Designing a minibinder against an Lrp/AsnC family regulator

A methionine, flexible and nonpolar, sits among strands and helices at the binding site of this target, an Lrp/AsnC family transcriptional regulator from Natrialbaceae. The binder is a helical protein of 64 residues. All structures and binding outcomes here are predictions from modeled interfaces, not measurements.

Target sequence: MAQDGLELDETDKGILQLLQHDARNYTTKEIGDAVGVSDTTVSNRIAALESEGVIEGYTVELDFERIGVNPKMLLVCTAPASEREALAEKAIEMDGVTEVRTVLAGERNLHVTTVGRSIAELSEISQRLEGIGLDLLDSGVVKSAHRCPFDHLGDDAVNP

Starting binder: NRELSRRLAELAIRAINRASSVEEALALAERFLRRFGGVIDPDDRAIAIDAYLKFRRRMRRRQR

The two are predicted to dock like this:
């Protein structure tokens, strides 16, 4: 079992809270003003958090309809527990799969988010998932996703 | 017209659910999307696609 994560101080927690709100538009000066440190300190802390894997990366959220593809489809699967992580790695490599989540316990333990340009492509993705050993239990259309920063990281450090 | 869009999708879903095979259901869904996909609300289009996927799962379970 991996050790608990990096020991974060209140500055780190405040930085992470602000980045969860808007990683693209806050400057290091703005972050520093909010958490009470210099912009240079913020830059160094962000770089350390990235280097240590606390920040796993940055991405964008897309409206796939505006891009000309179908909305996201959620496919709920079961995988044998001993194979679940290996199957997740195979699934994320399939064209059209944009996200895979694994769940530690329960029958519905591997969730795949897909997009496709046609129903035939979505049918093919479903077929390929079954072909590697996943059993598709359910599906749904992803209507919307709503996200909120986790505020309990830095209660004392950031209070705008 | 959102009400018309929803009614078209409902007709497509009924046709899909009456199919005798997965292949027929896919063909029906593809024809619907070719004919009406540019006219109907994207949400109703996606619901019709989801209906095909659900039909496919039911048919595959019966074969097991």
């Amino acid at each position: 079992m991996a050790q608990d994560g990096l020991e974060l101080d209140e500055t780190d927690k405040g930085i992470l809270q602000l980045l969860q709100h808007d990683a693209r538009n806050y400057t290091t000066k703005e972050i520093g003003d909010a958490v009470g440190v210099s912009d240079t300190t913020v830059s160094n802390r962000i770089a350390a958090l990235e280097s240590e894997g606390v920040i796993e990366g940055y991405t964008v959220e897309l409206d796939f309809e505006r891009i000309g593809v179908n909305p996201k489809m959620l496919l709920v699967c079961t995988a044998p527990a001993s194979e679940r992580e290996a199957l997740a790695e195979k699934a994320i490599e399939m064209d059209g799969v944009t996200e895979v989540r694994t769940v530690l316990a329960g029958e519905r333990n591997l969730h795949v988010t897909t997009v496709g340009r046609s129903i035939a492509e979505l049918s093919e993705i479903s077929q390929r998932l079954e072909g590697i050993g996943l059993d598709l239990l359910d599906s749904g259309v992803v209507k919307s996703a709503h996200r909120c920063p986790f505020d309990h990281l830095g209660d004392d450090a950031v209070n705008p | 017209n959102r009400e018309l869009s929803r009614r078209l999708a409902e007709l497509a879903i009924r046709a899909i659910n009456r199919a005798s095979s997965v292949e027929e259901a896919l063909a029906l869904a593809e024809r619907f999307l070719r004919r009406f996909g540019g006219v109907i609300d994207p949400d109703d289009r996606a619901i019709a696609i989801d209906a095909y996927l659900k039909f496919r799962r039911r048919m595959r379970r019966r074969q097991r």

At the start, binder helix 2 rests on target Ile119, while helix 3 runs past target Met73 and the strand from Asp135 to Val141. Every edit is to the binder, and each candidate is made from and compared with the running best, initially the starting design.

1. What does p.Asp50Glu/p.Leu53Ala do in helix 3? Predicted binding is reduced, and no reliable pose emerges. Binder Asp50 had touched target Met73, Gly140 and Val141 and hydrogen-bonded to Ser139, while binder Leu53 grazed Met73. A longer acid may not fit, or alanine may leave a gap.

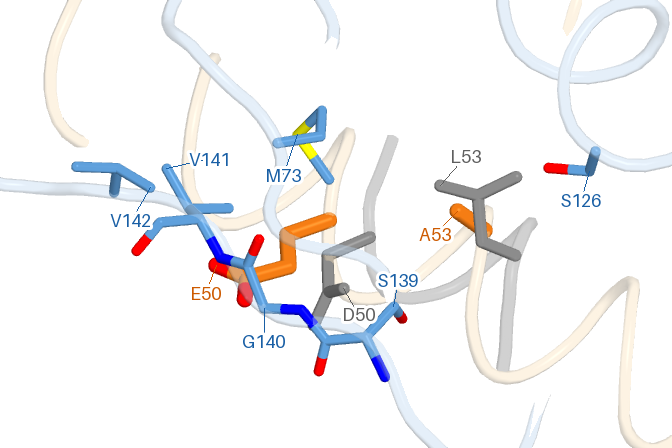
p.Asp50Glu/p.Leu53Ala laid onto the earlier pose near target Met73 and Ser139, with old side chains gray, new ones orange and target residues blue. Here and below, any dashes link polar atoms that lie close in one sampled model; the discussion ignores those that don't recur across predictions.

2. How does p.Asp43Ile/p.Ala46Arg/p.Arg57His fare? The predicted effect is negative, with the binder's placement uncertain. The edits remove acid–base pairings with target Lys143 and Asp138, and put a long, charged side chain where alanine met target Pro71 and Val141. Any of these could be responsible.

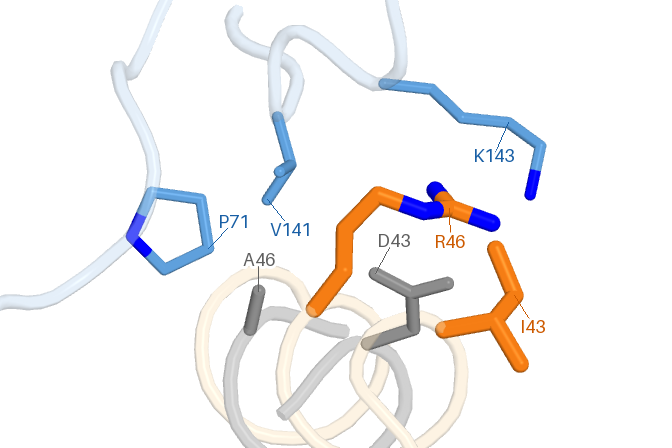
p.Ala46Arg and p.Asp43Ile beside target Pro71, Val141 and Lys143.

3. What follows from p.Pro42Ser alone? Predicted binding is reduced, and the pose is unresolved. Binder Pro42 lay against target Glu65 early in helix 3, and serine may sacrifice that contact or the ring's rigidity.

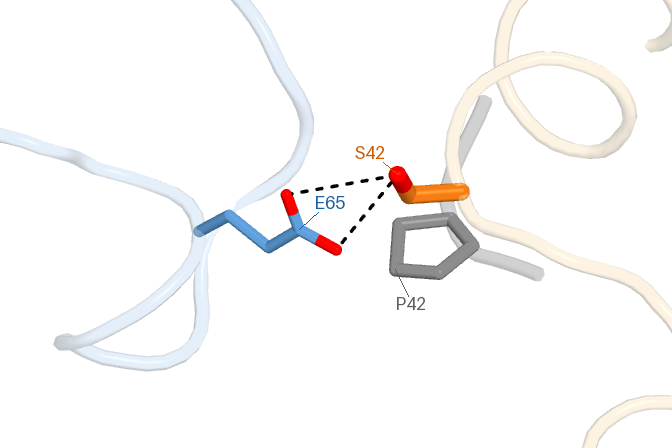
p.Pro42Ser beside target Glu65.

4. And p.Phe36Tyr, in helix 2? Its predicted effect is negative, again without a dependable pose. Binder Phe36 had no steady hold on the target, so contacts cannot explain the cost of the added hydroxyl.

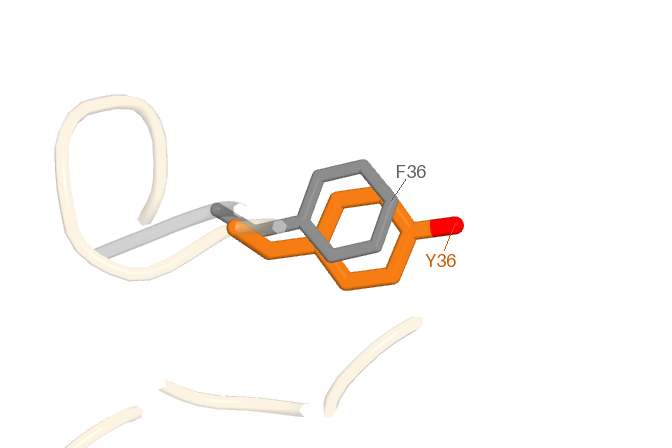
p.Phe36Tyr, with no target residue close enough to draw.

5. What comes of p.Leu11Ala/p.Arg57Ile? Predicted binding is greatly improved, making this the running best. Binder position 11, in helix 1, stays off the target. Ile57 gives up arginine's salt bridge to target Asp138 but keeps touching Leu137 and Asp138 and adds Leu136. Binder Arg45 also gains a hydrogen bond to the target's Asn70 backbone, and binder Ile49 and Leu53 settle against target Pro71 and Met73, respectively. A compact nonpolar group plausibly suits the strand's leucines, though neither edit is tested alone.

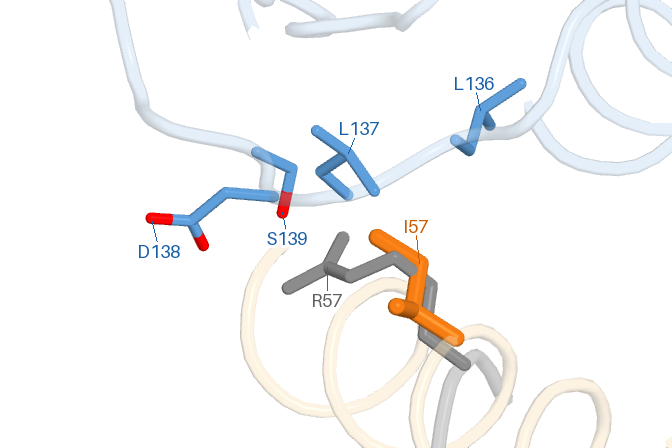
p.Arg57Ile beside target Leu136, Leu137 and Asp138.

6. Where does p.Leu26Asn/p.Ile49Leu/p.Asp50Thr lead? Predicted binding is sharply reduced. Binder Asn26 only brushes target Ile119 and Ser123, which leucine had covered, and Leu49 trades target Pro71 for Leu122. Thr50 loses the hydrogen bonds to target Ser139 and Gly140, and binder Leu53 leaves Met73. Thinner nonpolar cover and lost polar anchoring may both contribute.

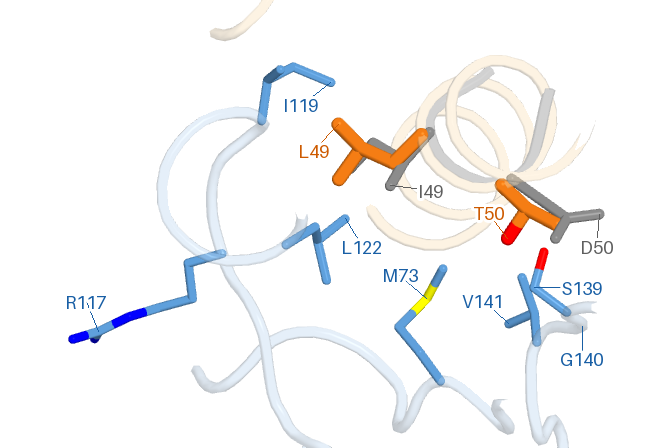
p.Asp50Thr and p.Ile49Leu near target Met73, Ile119, Leu122 and Ser139.

7. What is the effect of p.Ala46Trp? It is predicted to be negative. Tryptophan retains target Pro71 and Val141 and adds Asn70, but binder Arg45 loses its bond to Asn70 and binder Ile49 slips off Pro71. The large ring seems to displace its neighbors.

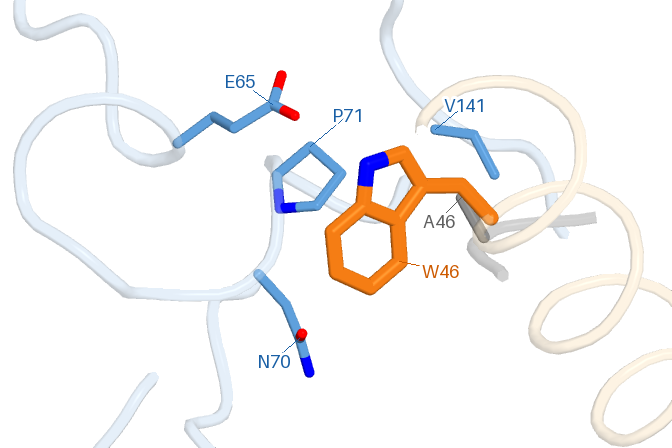
p.Ala46Trp beside target Asn70, Pro71 and Val141.

8. How does p.Leu8Thr/p.Glu30Gln/p.Asp50Asn compare? Predicted binding is improved, and all these edits enter the running best. Binder position 8 stays clear of the target, and Gln30 merely skims target Ile119. Asn50 keeps aspartate's packing and its bond to target Ser139, although the bond to Gly140 disappears, as does binder Arg45's to Asn70. Shedding negative charge near an acidic target may help, but the credit cannot be divided.

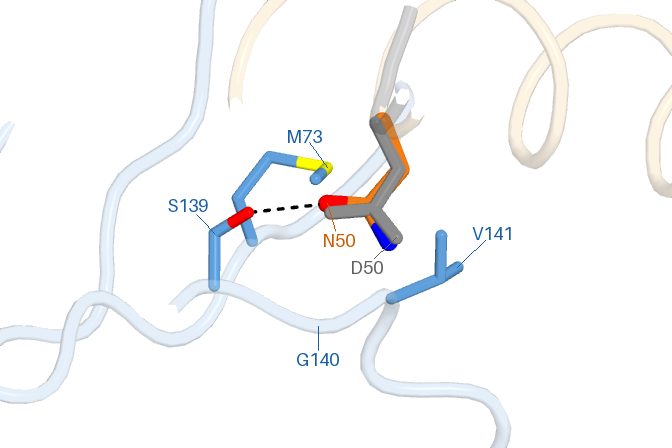
p.Asp50Asn beside target Met73, Ser139, Gly140 and Val141.

9. What about p.Arg2Ala/p.Ala15Glu, in helix 1? Predicted binding is essentially unchanged, so the running best stands. Neither position steadily touches the target, which probably explains why the shift in charge is tolerated.

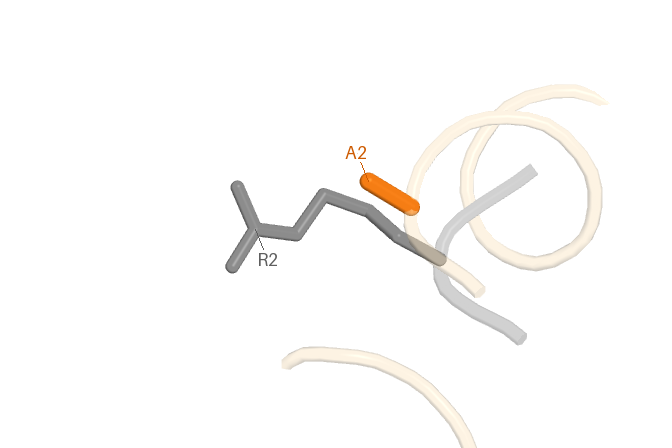
p.Arg2Ala, with no target residue in range.

10. What happens with p.Tyr52Phe? The predicted effect is positive, and this becomes the running best. The helix 3 ring still lies on target Ile119 and Ser123, without its hydrogen bond to Ser123. Binder Ile49 shifts from target Pro71 to Met73, while binder Asn50 leaves Met73 and bonds to the Gly140 backbone. Dropping the hydroxyl may let the helix seat more favorably.

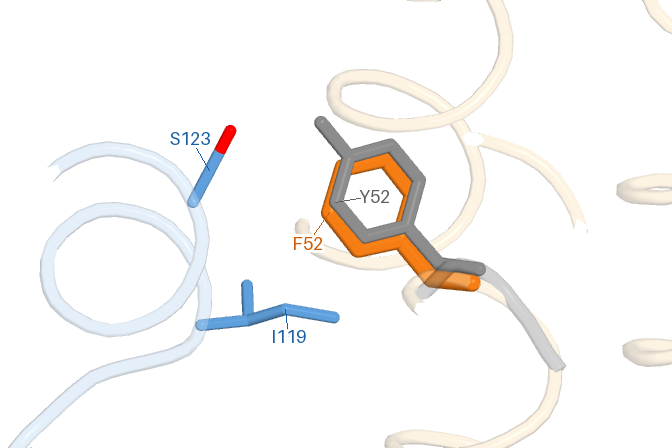
p.Tyr52Phe beside target Ile119 and Ser123.

11. Does p.Arg18Ala change anything? Predicted binding stays about level, and the edit is not kept. This helix 1 position makes no lasting target contact with either side chain.

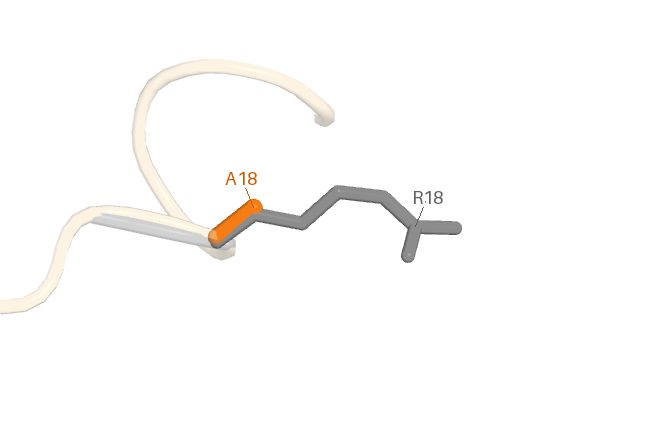
p.Arg18Ala, with no target residue near enough to show.

12. How does p.Ala25Gly fare in helix 2? The predicted effect is neutral, leaving the running best in place. Glycine tends to loosen helices, but no steady target contact is at stake here.

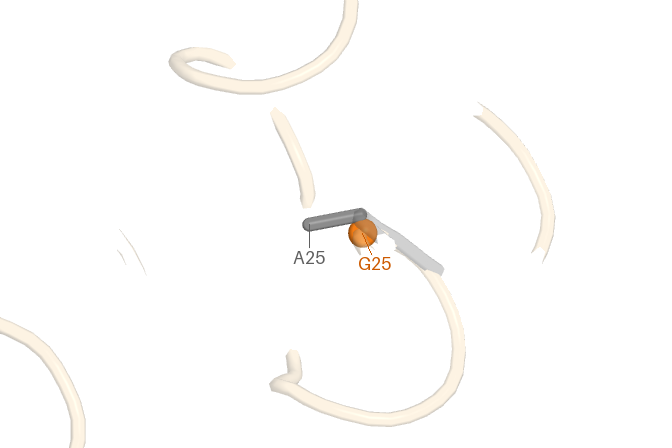
p.Ala25Gly, with no target residue close enough to draw.

13. And p.Leu28Val, in the same helix? Predicted binding is reduced. Neither side chain holds the target, yet binder Ile49 moves from target Met73 back to Pro71, and binder Arg45 gains bonds to the backbone of target Asn70 and Arg117. Valine may alter the binder's internal packing, though the contacts give no firm explanation.

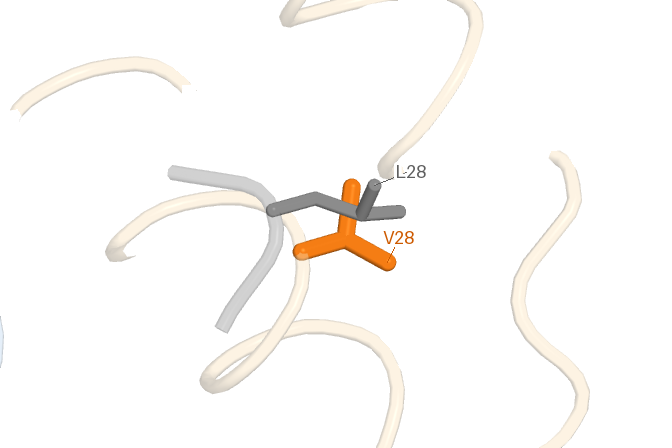
p.Leu28Val, with no target residue in range.

14. What does p.Asn50Gln/p.Arg60Gln bring? A negative effect is predicted. The longer amide at binder position 50 bonds to the backbone of target Val141 in place of Ser139 and Gly140. Neutral Gln60 touches target Glu130 but cannot form arginine's salt bridge. Either altered reach or lost charge could account for the result.

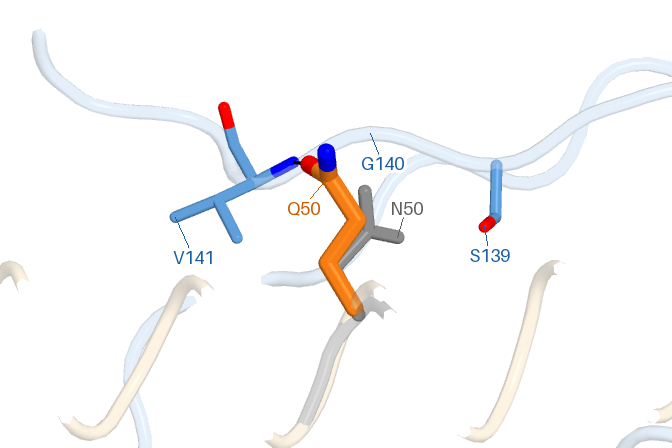
p.Asn50Gln beside target Ser139, Gly140 and Val141.

15. What results from p.Arg61Ala, late in helix 3? Predicted binding is about unchanged, and the edit is left behind. A salt bridge to target Asp135 is lost, perhaps cheaply because binder Arg64 can pair with the same acid.

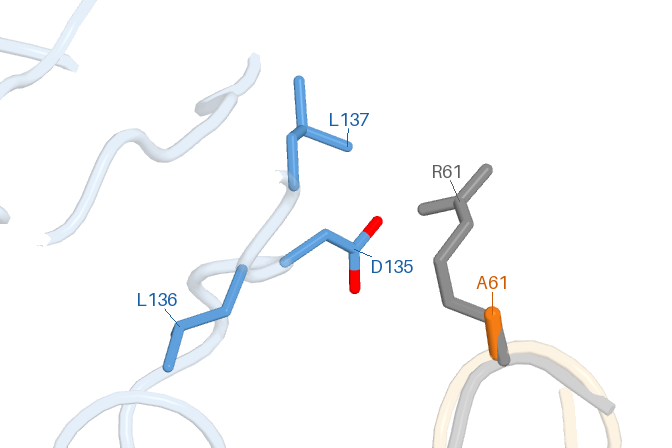
p.Arg61Ala near target Asp135, Leu136 and Leu137.

16. How does p.Ile49His turn out? Predicted binding is reduced. Histidine keeps isoleucine's partners, target Met73 and Ile119, adds Leu122 and hydrogen-bonds to Asn70. Burying a polar ring among mostly nonpolar groups probably costs more than that bond returns.

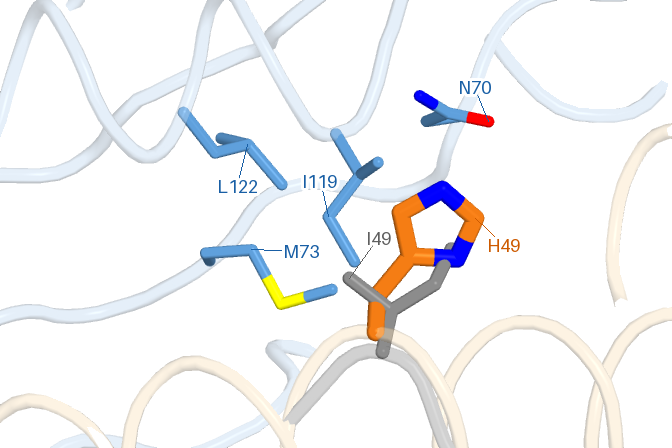
p.Ile49His among target Asn70, Met73, Ile119 and Leu122.

17. What is the outcome of p.Lys54Leu/p.Ile57Tyr/p.Arg64Asn? The predicted effect is strongly negative, with no trustworthy pose. Binder Lys54 had paired with target Asp138 and the Ser139 backbone, and binder Arg64, in the terminal loop, with Asp135. Those charges vanish, and tyrosine may crowd target Leu136 and Leu137, so the cause remains open.

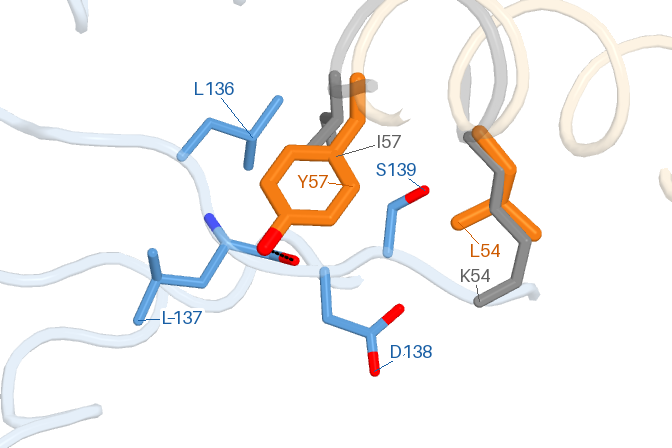
p.Ile57Tyr and p.Lys54Leu along target Leu136 to Ser139.

18. What follows from p.Asp43Glu/p.Leu53Phe/p.Arg60Lys? Predicted binding is much reduced. Binder Glu43 keeps the salt bridge to target Lys143 but loses the packing, while Lys60 pairs with both Glu130 and Asp135. Phe53 retains target Met73 and Leu122 but leaves Ser139 for Ser123 and Ser126. Binder Leu33 and Ile49 lose target Ile119 and Met73, respectively. The ring may wedge the interface out of position, though it is not tested alone.

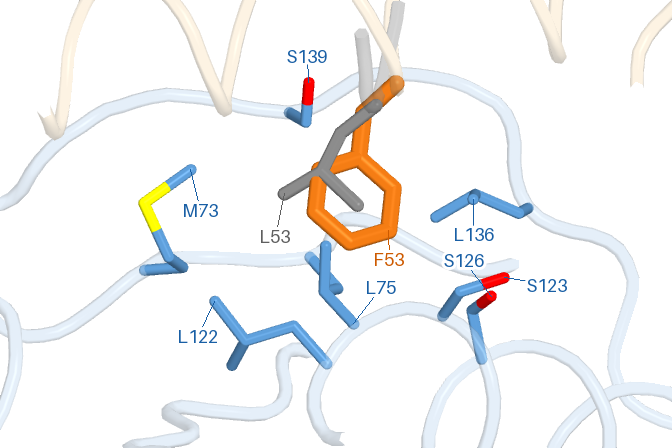
p.Leu53Phe among target Met73, Leu122, Ser123 and Ser126.

19. How does p.Arg45Gln/p.Ile57Leu compare? A large negative effect is predicted. Binder Gln45 loses arginine's hydrogen bond to target Asn70, and Leu57 keeps target Leu136 and Asp138 but misses Leu137. Binder Ile49 also leaves target Met73, and Asn50 loses its bond to Gly140. Isoleucine's branching may matter, but so may the missing arginine.

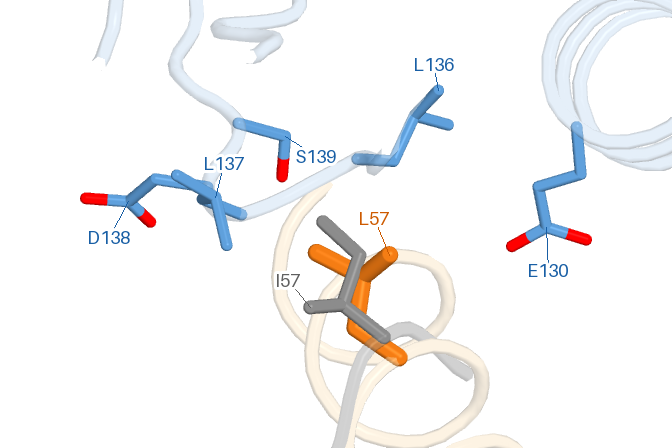
p.Ile57Leu near target Leu136, Leu137 and Asp138.

The overall best is candidate 10, carrying p.Leu8Thr/p.Leu11Ala/p.Glu30Gln/p.Asp50Asn/p.Tyr52Phe/p.Arg57Ile. Its interface is confidently modeled, and its predicted binding is far better than the starting design's.

Final binder: NRELSRRTAEAAIRAINRASSVEEALALAQRFLRRFGGVIDPDDRAIAINAFLKFRIRMRRRQR

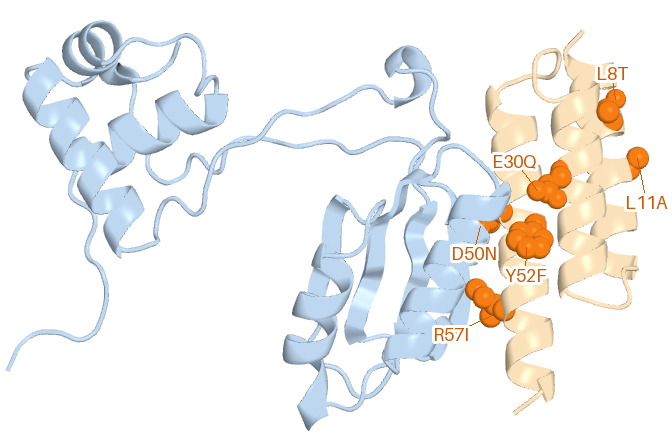
The final complex, with the target pale blue, the binder pale orange and side chains that differ from the start as orange spheres.

What does this target want? The predictions favor a nonpolar center: binder Leu26, Leu33, Ile49 and Phe52 around target Ile119, with Ile49 and Leu53 on Met73. Along the target's strand, they favor small Ala46 by Val141, a short amide at binder position 50 for Ser139 and Gly140, and Ile57 against Leu136 and Leu137. The favored design also has complementary polar edges, pairing binder Asp43 with target Lys143, Arg45 with Asn70, Lys54 with Asp138, Arg56 and Arg60 with Glu130, and Arg64 with Asp135. Binder Arg61 appears dispensable.

Single edits argue against bulk at binder position 46, a polar ring at 49 and a hydroxyl on the ring at 52, and for keeping Leu28, Phe36 and Pro42. Combined edits suggest, less firmly, avoiding longer side chains at 50, resizing Leu53, replacing Ile57 or stripping the basic residues that face the target's acids.